Student: An arginine on a loop of the target meets both backbone and side chains of this nanobody. The target is the FKBP-type PPIase domain of trigger factor from Trichlorobacter lovleyi.

Its sequence is: GMVLTVDFSFAVPGYPEEETSGKDASVEVGNGRLLPGLEEGLIGMALGETKDITVTMPDDNPNKELAGKPGVFTVTLKEIKKKELP

The starting nanobody is: QVQLVESGGGLVQAGGSLRLSCAASGRSVSDLSMGWYRQAPGKQRELVAAISEKGRAYYGDFVKGRFTISRGNAKNTVYLQMNSLSVEDTAVYYCAATELPIIMLFTPRDSAFDYWGQGTQVTVSS

Structure prediction before any mutation:
Amino acid sequence: GMVLTVDFSFAVPGYPEEETSGKDASVEVGNGRLLPGLEEGLIGMALGETKDITVTMPDDNPNKELAGKPGVFTVTLKEIKKKELP
Amino acid sequence: QVQLVESGGGLVQAGGSLRLSCAASGRSVSDLSMGWYRQAPGKQRELVAAISEKGRAYYGDFVKGRFTISRGNAKNTVYLQMNSLSVEDTAVYYCAATELPIIMLFTPRDSAFDYWGQGTQVTVSS
């Protein structure tokens, strides 16, 4: 699959304790690991683009207060790589 | 390059408690998202608990406040304290880890995690 290097921030309106961010995160797409809406939102991004990707948090989310709530990832795509294997 | 070794499983009476440990090597637990999954015979692996690199805990529905995941950075170990056990908790419990933030992951699926321990058996008798 493809590995993306991204900066991101994440927020759920009304839940400031869930806010988080990361720099230079290596994210693999196409393997089913990511939240469904997040992966789809990442696939169409251009290099250097910053995009808000809104994901409806799954009904089976371990934090039930978040189930059904909109989670917003603000993602900047910095690098696209093919996954390197040994 | 992350190795995970579970311990603390065993036989316990219903209503009892157990504490599972997952010792990590190769990376600091403070740099990892980690979790516990369980698998009963004939069933799929299901999420029990997860702890983010920031230390925020998440639990599967069936836990209902009975289990607590925690992290001991000095011993590079993640723990699962299991209280009020019932026969339905009988399963092999697996420790898992990944370098990705939990909030990006669909953790009900076990494919969310890269590294896995060998499992430790928990058996709850009535």

How do they fit together?

Tutor: Every structure and effect on binding here is a computational judgment from a predicted interface, with nothing measured. Numbering sequentially along each chain, without an antibody scheme, that arginine is Arg33. The binder's CDR3 loop touches it and a hydrophobic patch including Phe8 and Phe73, while CDR2 reaches target Glu18 and Pro62.

Student: The first step pairs L100I and P108L in CDR3, where Leu100 touches target Val27 and Pro108 touches Asp60. Is the variant expected to keep, gain or lose binding?

Tutor: It is likely to gain a great deal, and becomes the baseline. Ile100 now rests on target Leu34, and Leu108 on Pro62. Both may fit these nonpolar surfaces better, but their contributions cannot be separated.

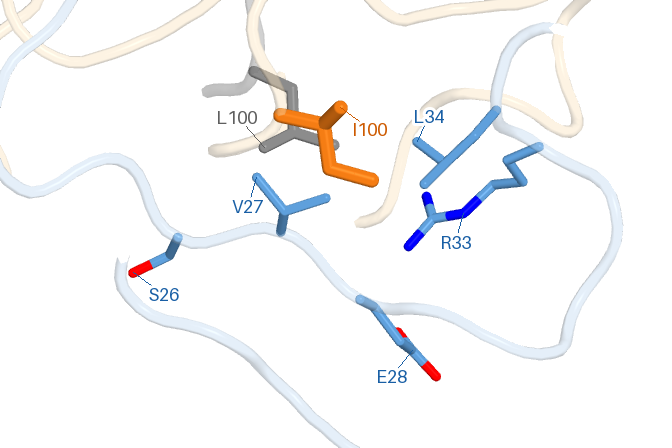
L100I beside target Val27, Arg33 and Leu34, with the old side chain gray, the new one orange and target residues blue. In every panel, a dashed line is a polar contact in that particular model; the discussion ignores those that don't recur across predictions.

Student: Binder Arg56, in CDR2, forms a salt bridge with target Glu18. Met104, in CDR3, nestles among target Phe8, Val27, Leu38 and Phe73. Does R56E with M104D damage the interface?

Tutor: Yes, binding likely suffers badly. No reliable pose emerges, so I can only infer that an acid facing Glu18, a charge in the hydrophobic pocket, or both are unfavorable.

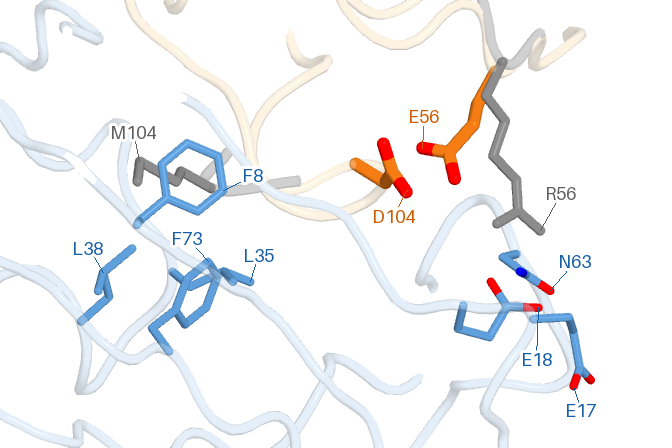
R56E and M104D laid onto the earlier pose, near target Glu18, Phe8 and Phe73.

Student: Next come M104L, in that pocket, and D114Y, replacing a CDR3 aspartate that pairs with target Arg33. How does this compare with the baseline?

Tutor: Its predicted affinity falls far short. Leu104 keeps the backbone hydrogen bond to target Leu35 but misses Val27, and Tyr114 only grazes Arg33. The salt bridge to target Glu18 also goes. Poorer pocket filling and lost charge pairing could both contribute.

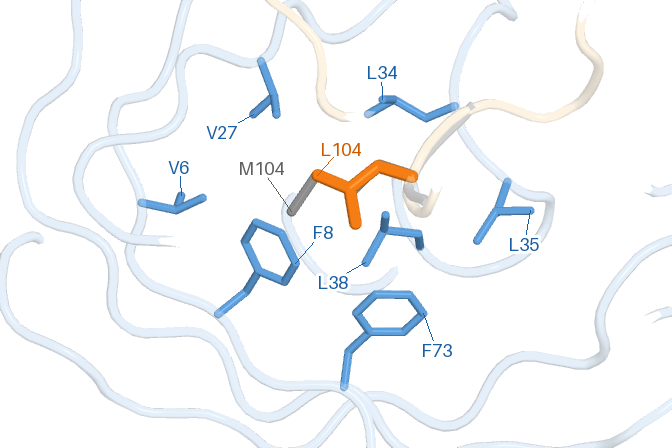
M104L among target Phe8, Val27, Leu38 and Phe73.

Student: Tyr58 in CDR2 lies against target Pro62. Should I worry about Y58D?

Tutor: Yes, binding is predicted to worsen. Asp58 still touches Pro62, but a small charged group probably replaces an aromatic face poorly against a proline ring.

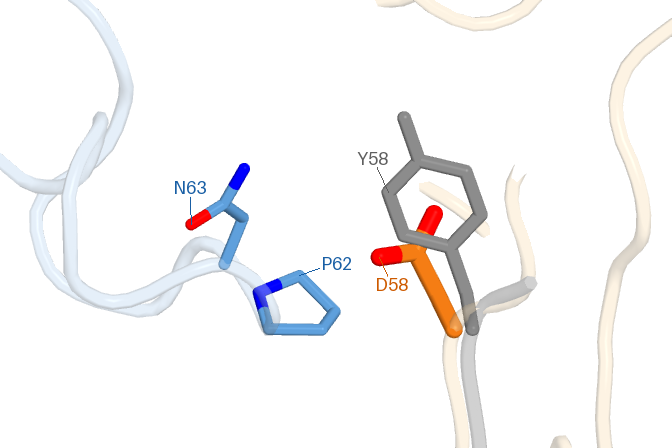
Y58D beside target Pro62 and Asn63.

Student: Imagine the baseline with only L105D and D114E. In CDR3, Leu105 leans on target Arg33 and Asp114 pairs with its charge. How would affinity compare?

Tutor: It is predicted to be much lower, with no dependable pose to inspect. Adding an acid near arginine may not repay the lost leucine packing, or the longer glutamate may misplace the salt bridge.

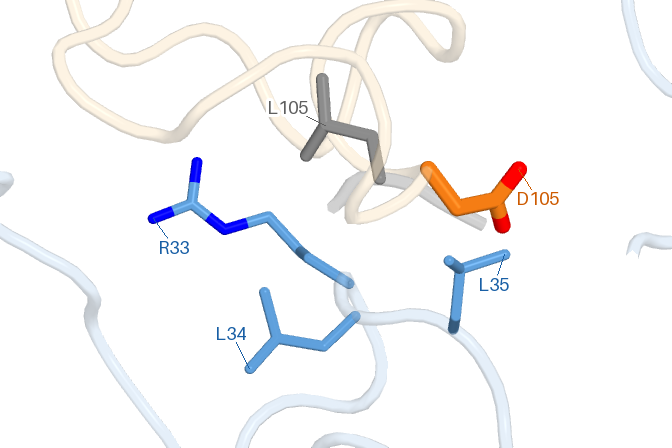
L105D laid onto the earlier pose, near target Arg33, Leu34 and Leu35.

Student: Y58L puts leucine where the binder's tyrosine meets target Pro62. Should that keep, gain or lose binding?

Tutor: It is likely to lose binding. Leu58 touches target Pro62 and Asn63, so hydrophobic contact alone seems insufficient to replace the ring.

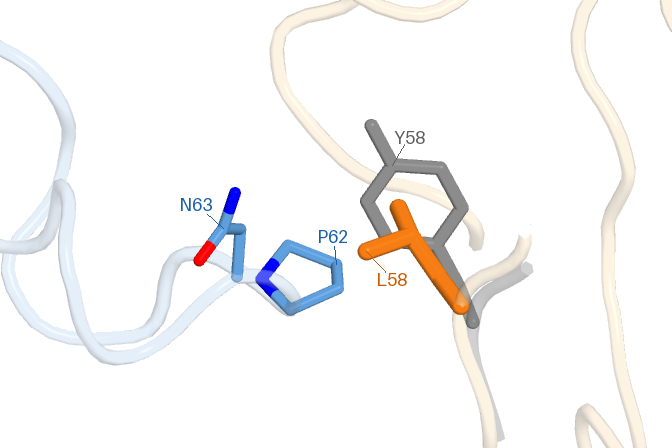
Y58L next to target Pro62 and Asn63.

Student: Now the pocket mutation M104L comes with F106L. Phe106, also in CDR3, touches target Pro36 and Pro58 and bonds backbone to backbone with Arg33. Does the pair harm the interface?

Tutor: Yes, predicted binding drops sharply. Leu106 preserves those contacts, whereas Leu104 again misses target Val27 and the Glu18 salt bridge disappears. Suspicion falls on replacing the long, flexible methionine with a branched side chain, though neither pairing isolates that mutation.

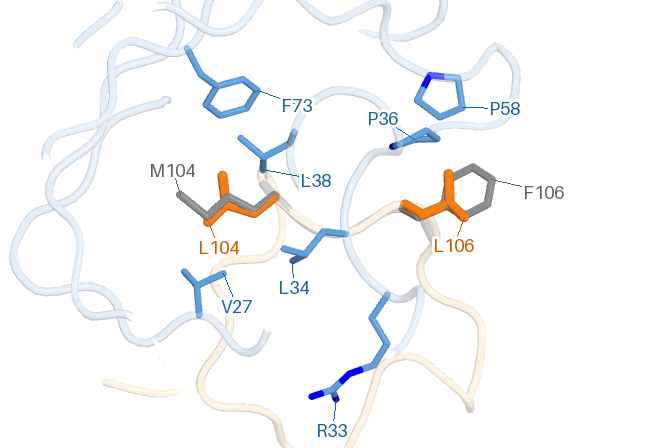
M104L and F106L with target Val27, Pro36, Leu38 and Pro58.

Student: How does F106R alone, replacing that same ring by the target's two prolines, compare with the baseline?

Tutor: It is predicted to outperform it, and is carried forward. Arg106 keeps the backbone bond to target Arg33 and the contact with Pro36, but leaves Pro58. These contacts do not explain the gain.

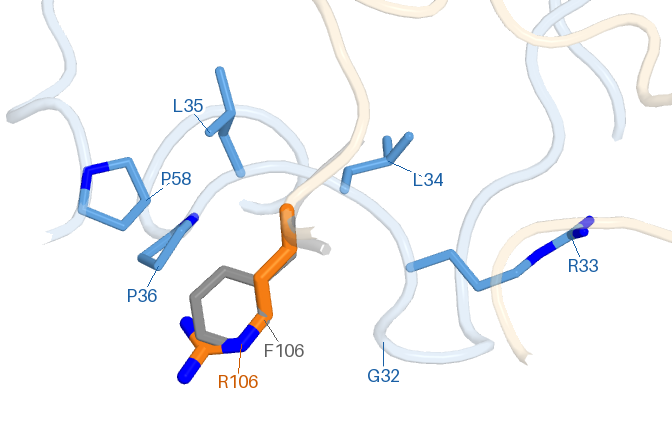
F106R near target Arg33, Pro36 and Pro58.

Student: Pro101 in CDR3 sits on target Phe8 and Ala25. Is P101D cause for concern?

Tutor: Yes, binding is predicted to worsen greatly. Asp101 retains Phe8 but loses Ala25, and its neighbors let go of target Ser26 and Leu34. Proline probably braces the loop while offering a nonpolar surface that aspartate lacks.

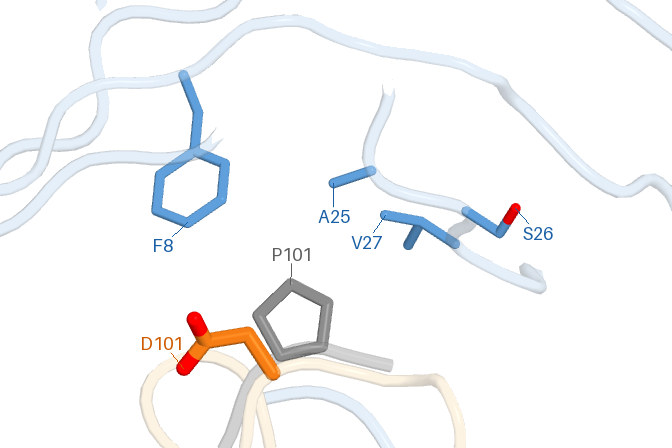
P101D beside target Phe8, Ala25 and Ser26.

Student: Suppose the only mutation is I103V, where the CDR3 isoleucine touches target Phe8, Phe10, Thr20 and Phe73. What happens to affinity?

Tutor: It is expected to stay roughly unchanged, and the baseline keeps Ile103. Valine reaches the same residues, suggesting that the extra carbon matters little.

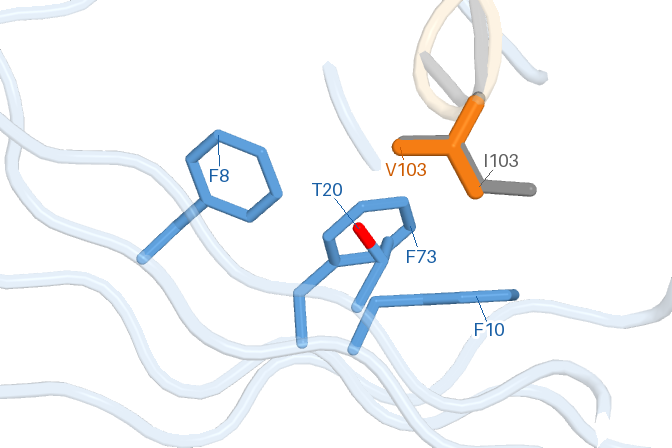
I103V among target Phe8, Phe10, Thr20 and Phe73.

Student: With Y58V, valine replaces the binder's ring against target Pro62. Is binding expected to hold, rise or fall?

Tutor: It is likely to fall, although Val58 still meets Pro62. Aspartate, leucine and valine all trail tyrosine, which suggests that its broad ring, or perhaps its hydroxyl, matters.

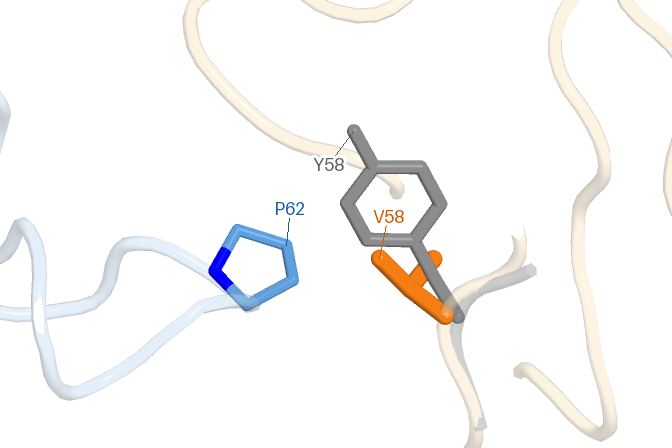
Y58V against target Pro62.

Student: In CDR3, Glu99 touches target Ser26, while Thr107 has no consistent partner. Do E99T and T107N together damage the interface?

Tutor: No, they likely benefit binding, and both join the baseline. Thr99 hydrogen-bonds to the backbone of target Ser26, and Asn107 to Asp60. Binder Arg56 and Tyr58 also gain hydrogen bonds to target Asn63. Better polar pairing plausibly explains the gain, though neither mutation can claim it alone.

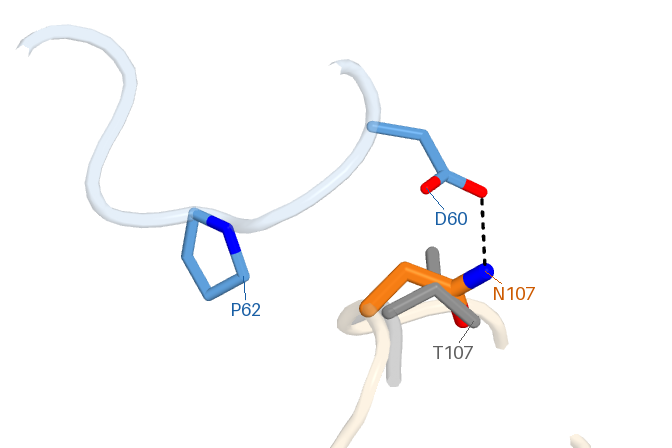
T107N near target Asp60 and Pro62.

Student: I103W puts tryptophan where the binder's isoleucine meets the target's phenylalanines and Thr20. How does it measure up to this baseline?

Tutor: Its predicted affinity falls short. Trp103 keeps target Phe10 and Thr20 but loses Phe8 and Phe73, so it is probably too bulky to settle into the same space.

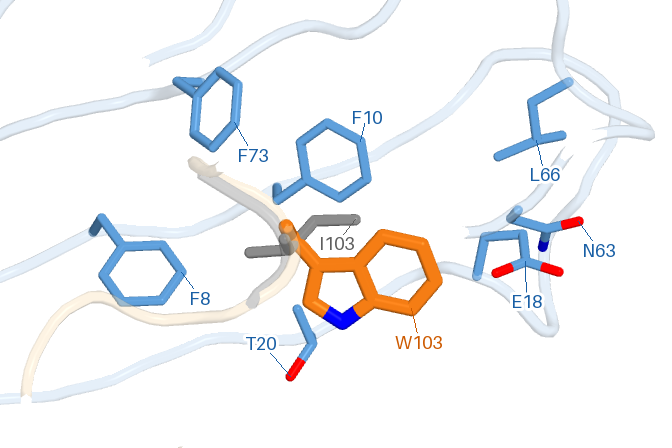
I103W with target Phe8, Phe10, Thr20 and Phe73.

Student: Picture I100L together with A112W. In CDR3, Ile100 touches target Leu34, and the backbone of Ala112 hydrogen-bonds to Arg33. Where would affinity stand?

Tutor: Much lower, by prediction. Leu100 touches target Val27, Arg33 and Leu34, and Trp112 keeps the bond while resting on Gly32 and Arg33. However, binder Thr99 loses its hold on target Ser26. Either mutation might shift the loop at a cost that the added contacts cannot cover.

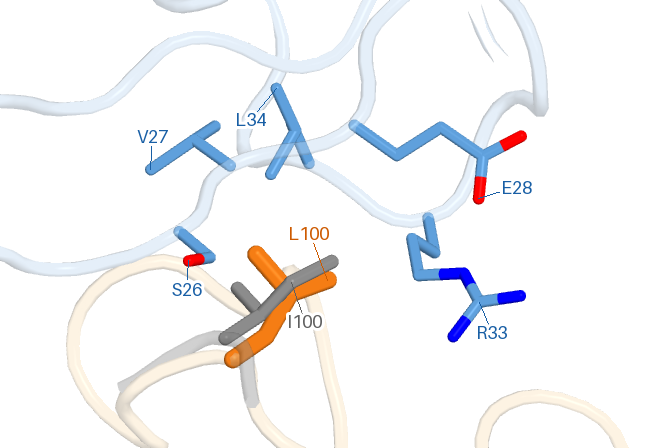
I100L near target Ser26, Val27, Arg33 and Leu34.

Student: A112E places an acid at that same binder position, whose backbone holds target Arg33. Should I be uneasy?

Tutor: Yes, binding is expected to weaken. Glu112 lies against Arg33 without forming a salt bridge, and the backbone bond is lost. Local geometry seems to matter more here than opposite charge.

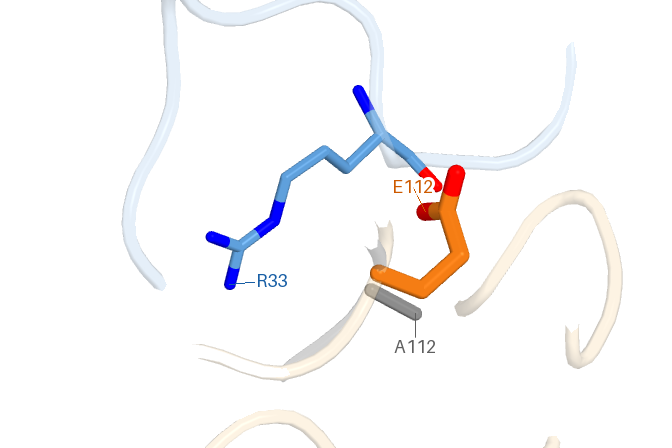
A112E beside target Arg33.

Student: Binder Arg106 now has a salt bridge to target Asp60, while Ser111 in CDR3 only brushes Arg33. Would R106Q with S111D keep, gain or lose binding?

Tutor: It would likely keep it, and the baseline stands. Gln106 retains the backbone bonds to target Arg33 and Asn61 and hydrogen-bonds to Asp60, perhaps standing in for the salt bridge. Asp111 remains at the fringe.

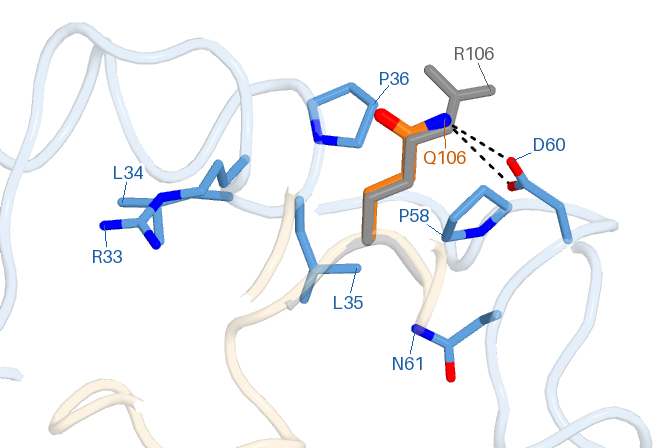
R106Q among target Arg33, Pro36, Asp60 and Asn61.

Student: Binder Leu108 rests on target Pro62. Does L108F hurt the interface?

Tutor: Yes, binding likely suffers. Phe108 still reaches Pro62, but binder Arg56 and Tyr58 lose their hydrogen bonds to target Asn63. The larger ring may unsettle that shared corner.

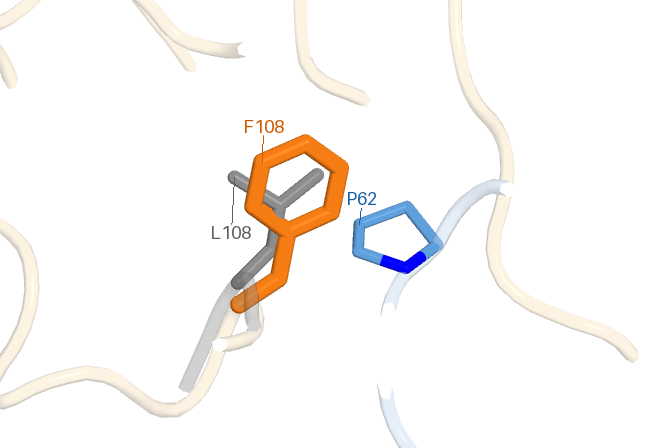
L108F against target Pro62.

Student: A112R lengthens the binder alanine whose backbone bonds to target Arg33. How does it compare with the baseline?

Tutor: It is predicted to bind less well. That bond survives and binder Thr98 gains another to Arg33, yet the hydrogen bonds to target Asn63 and a contact with Thr20 go. Since either charge fares worse than alanine, size is a plausible cause.

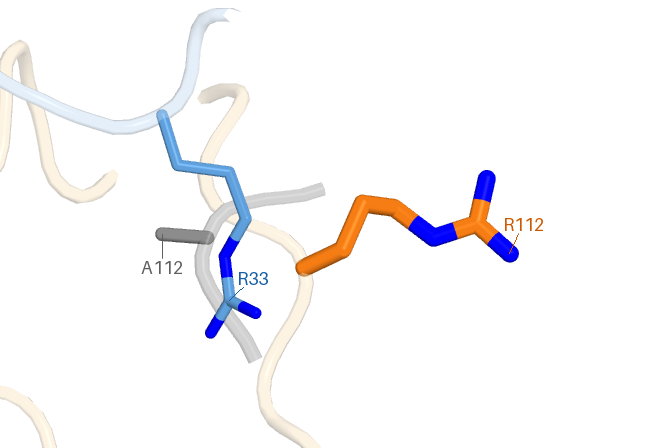
A112R next to target Arg33.

Student: Which design ranks highest overall?

Tutor: The one carrying E99T, L100I, F106R, T107N and P108L, which has a confidently modelled interface and is predicted to bind far better than the start.

Its sequence is: QVQLVESGGGLVQAGGSLRLSCAASGRSVSDLSMGWYRQAPGKQRELVAAISEKGRAYYGDFVKGRFTISRGNAKNTVYLQMNSLSVEDTAVYYCAATTIPIIMLRNLRDSAFDYWGQGTQVTVSS

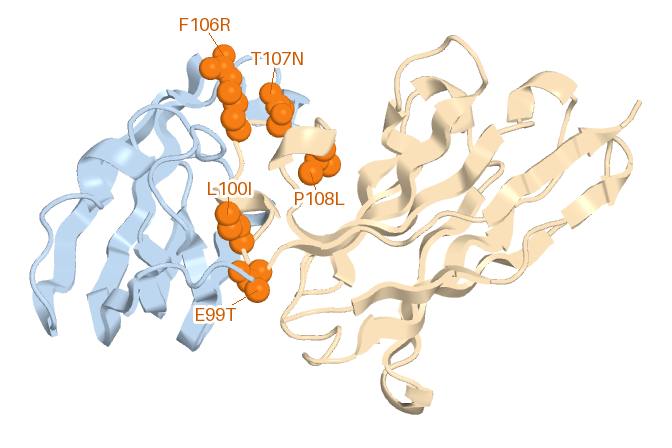
The whole final complex, with the target pale blue, the binder pale orange and side chains that differ from the start as orange spheres.

Student: So what does this target want from a binder?

Tutor: The predictions favor a closely fitted, nonpolar CDR3 surface against the patch around target Phe8 and Phe73: proline at binder position 101, isoleucine or valine at 103, and probably methionine at 104. Around target Arg33, they favor backbone hydrogen bonds and a small Ala112 in the binder. Its Ile100, Leu105 and Asp114 also look worth keeping, though, as with Met104, the evidence comes only from paired mutations.

Against target Pro62, they favor binder Tyr58 and Leu108. Polar partners suit the edges: binder Thr99 for target Ser26, and Asn107 with arginine, or perhaps glutamine, at 106 for target Asp60. They argue against acids on the hydrophobic patch, smaller nonaromatic replacements for Tyr58, and extra bulk at binder positions 103, 108 and 112.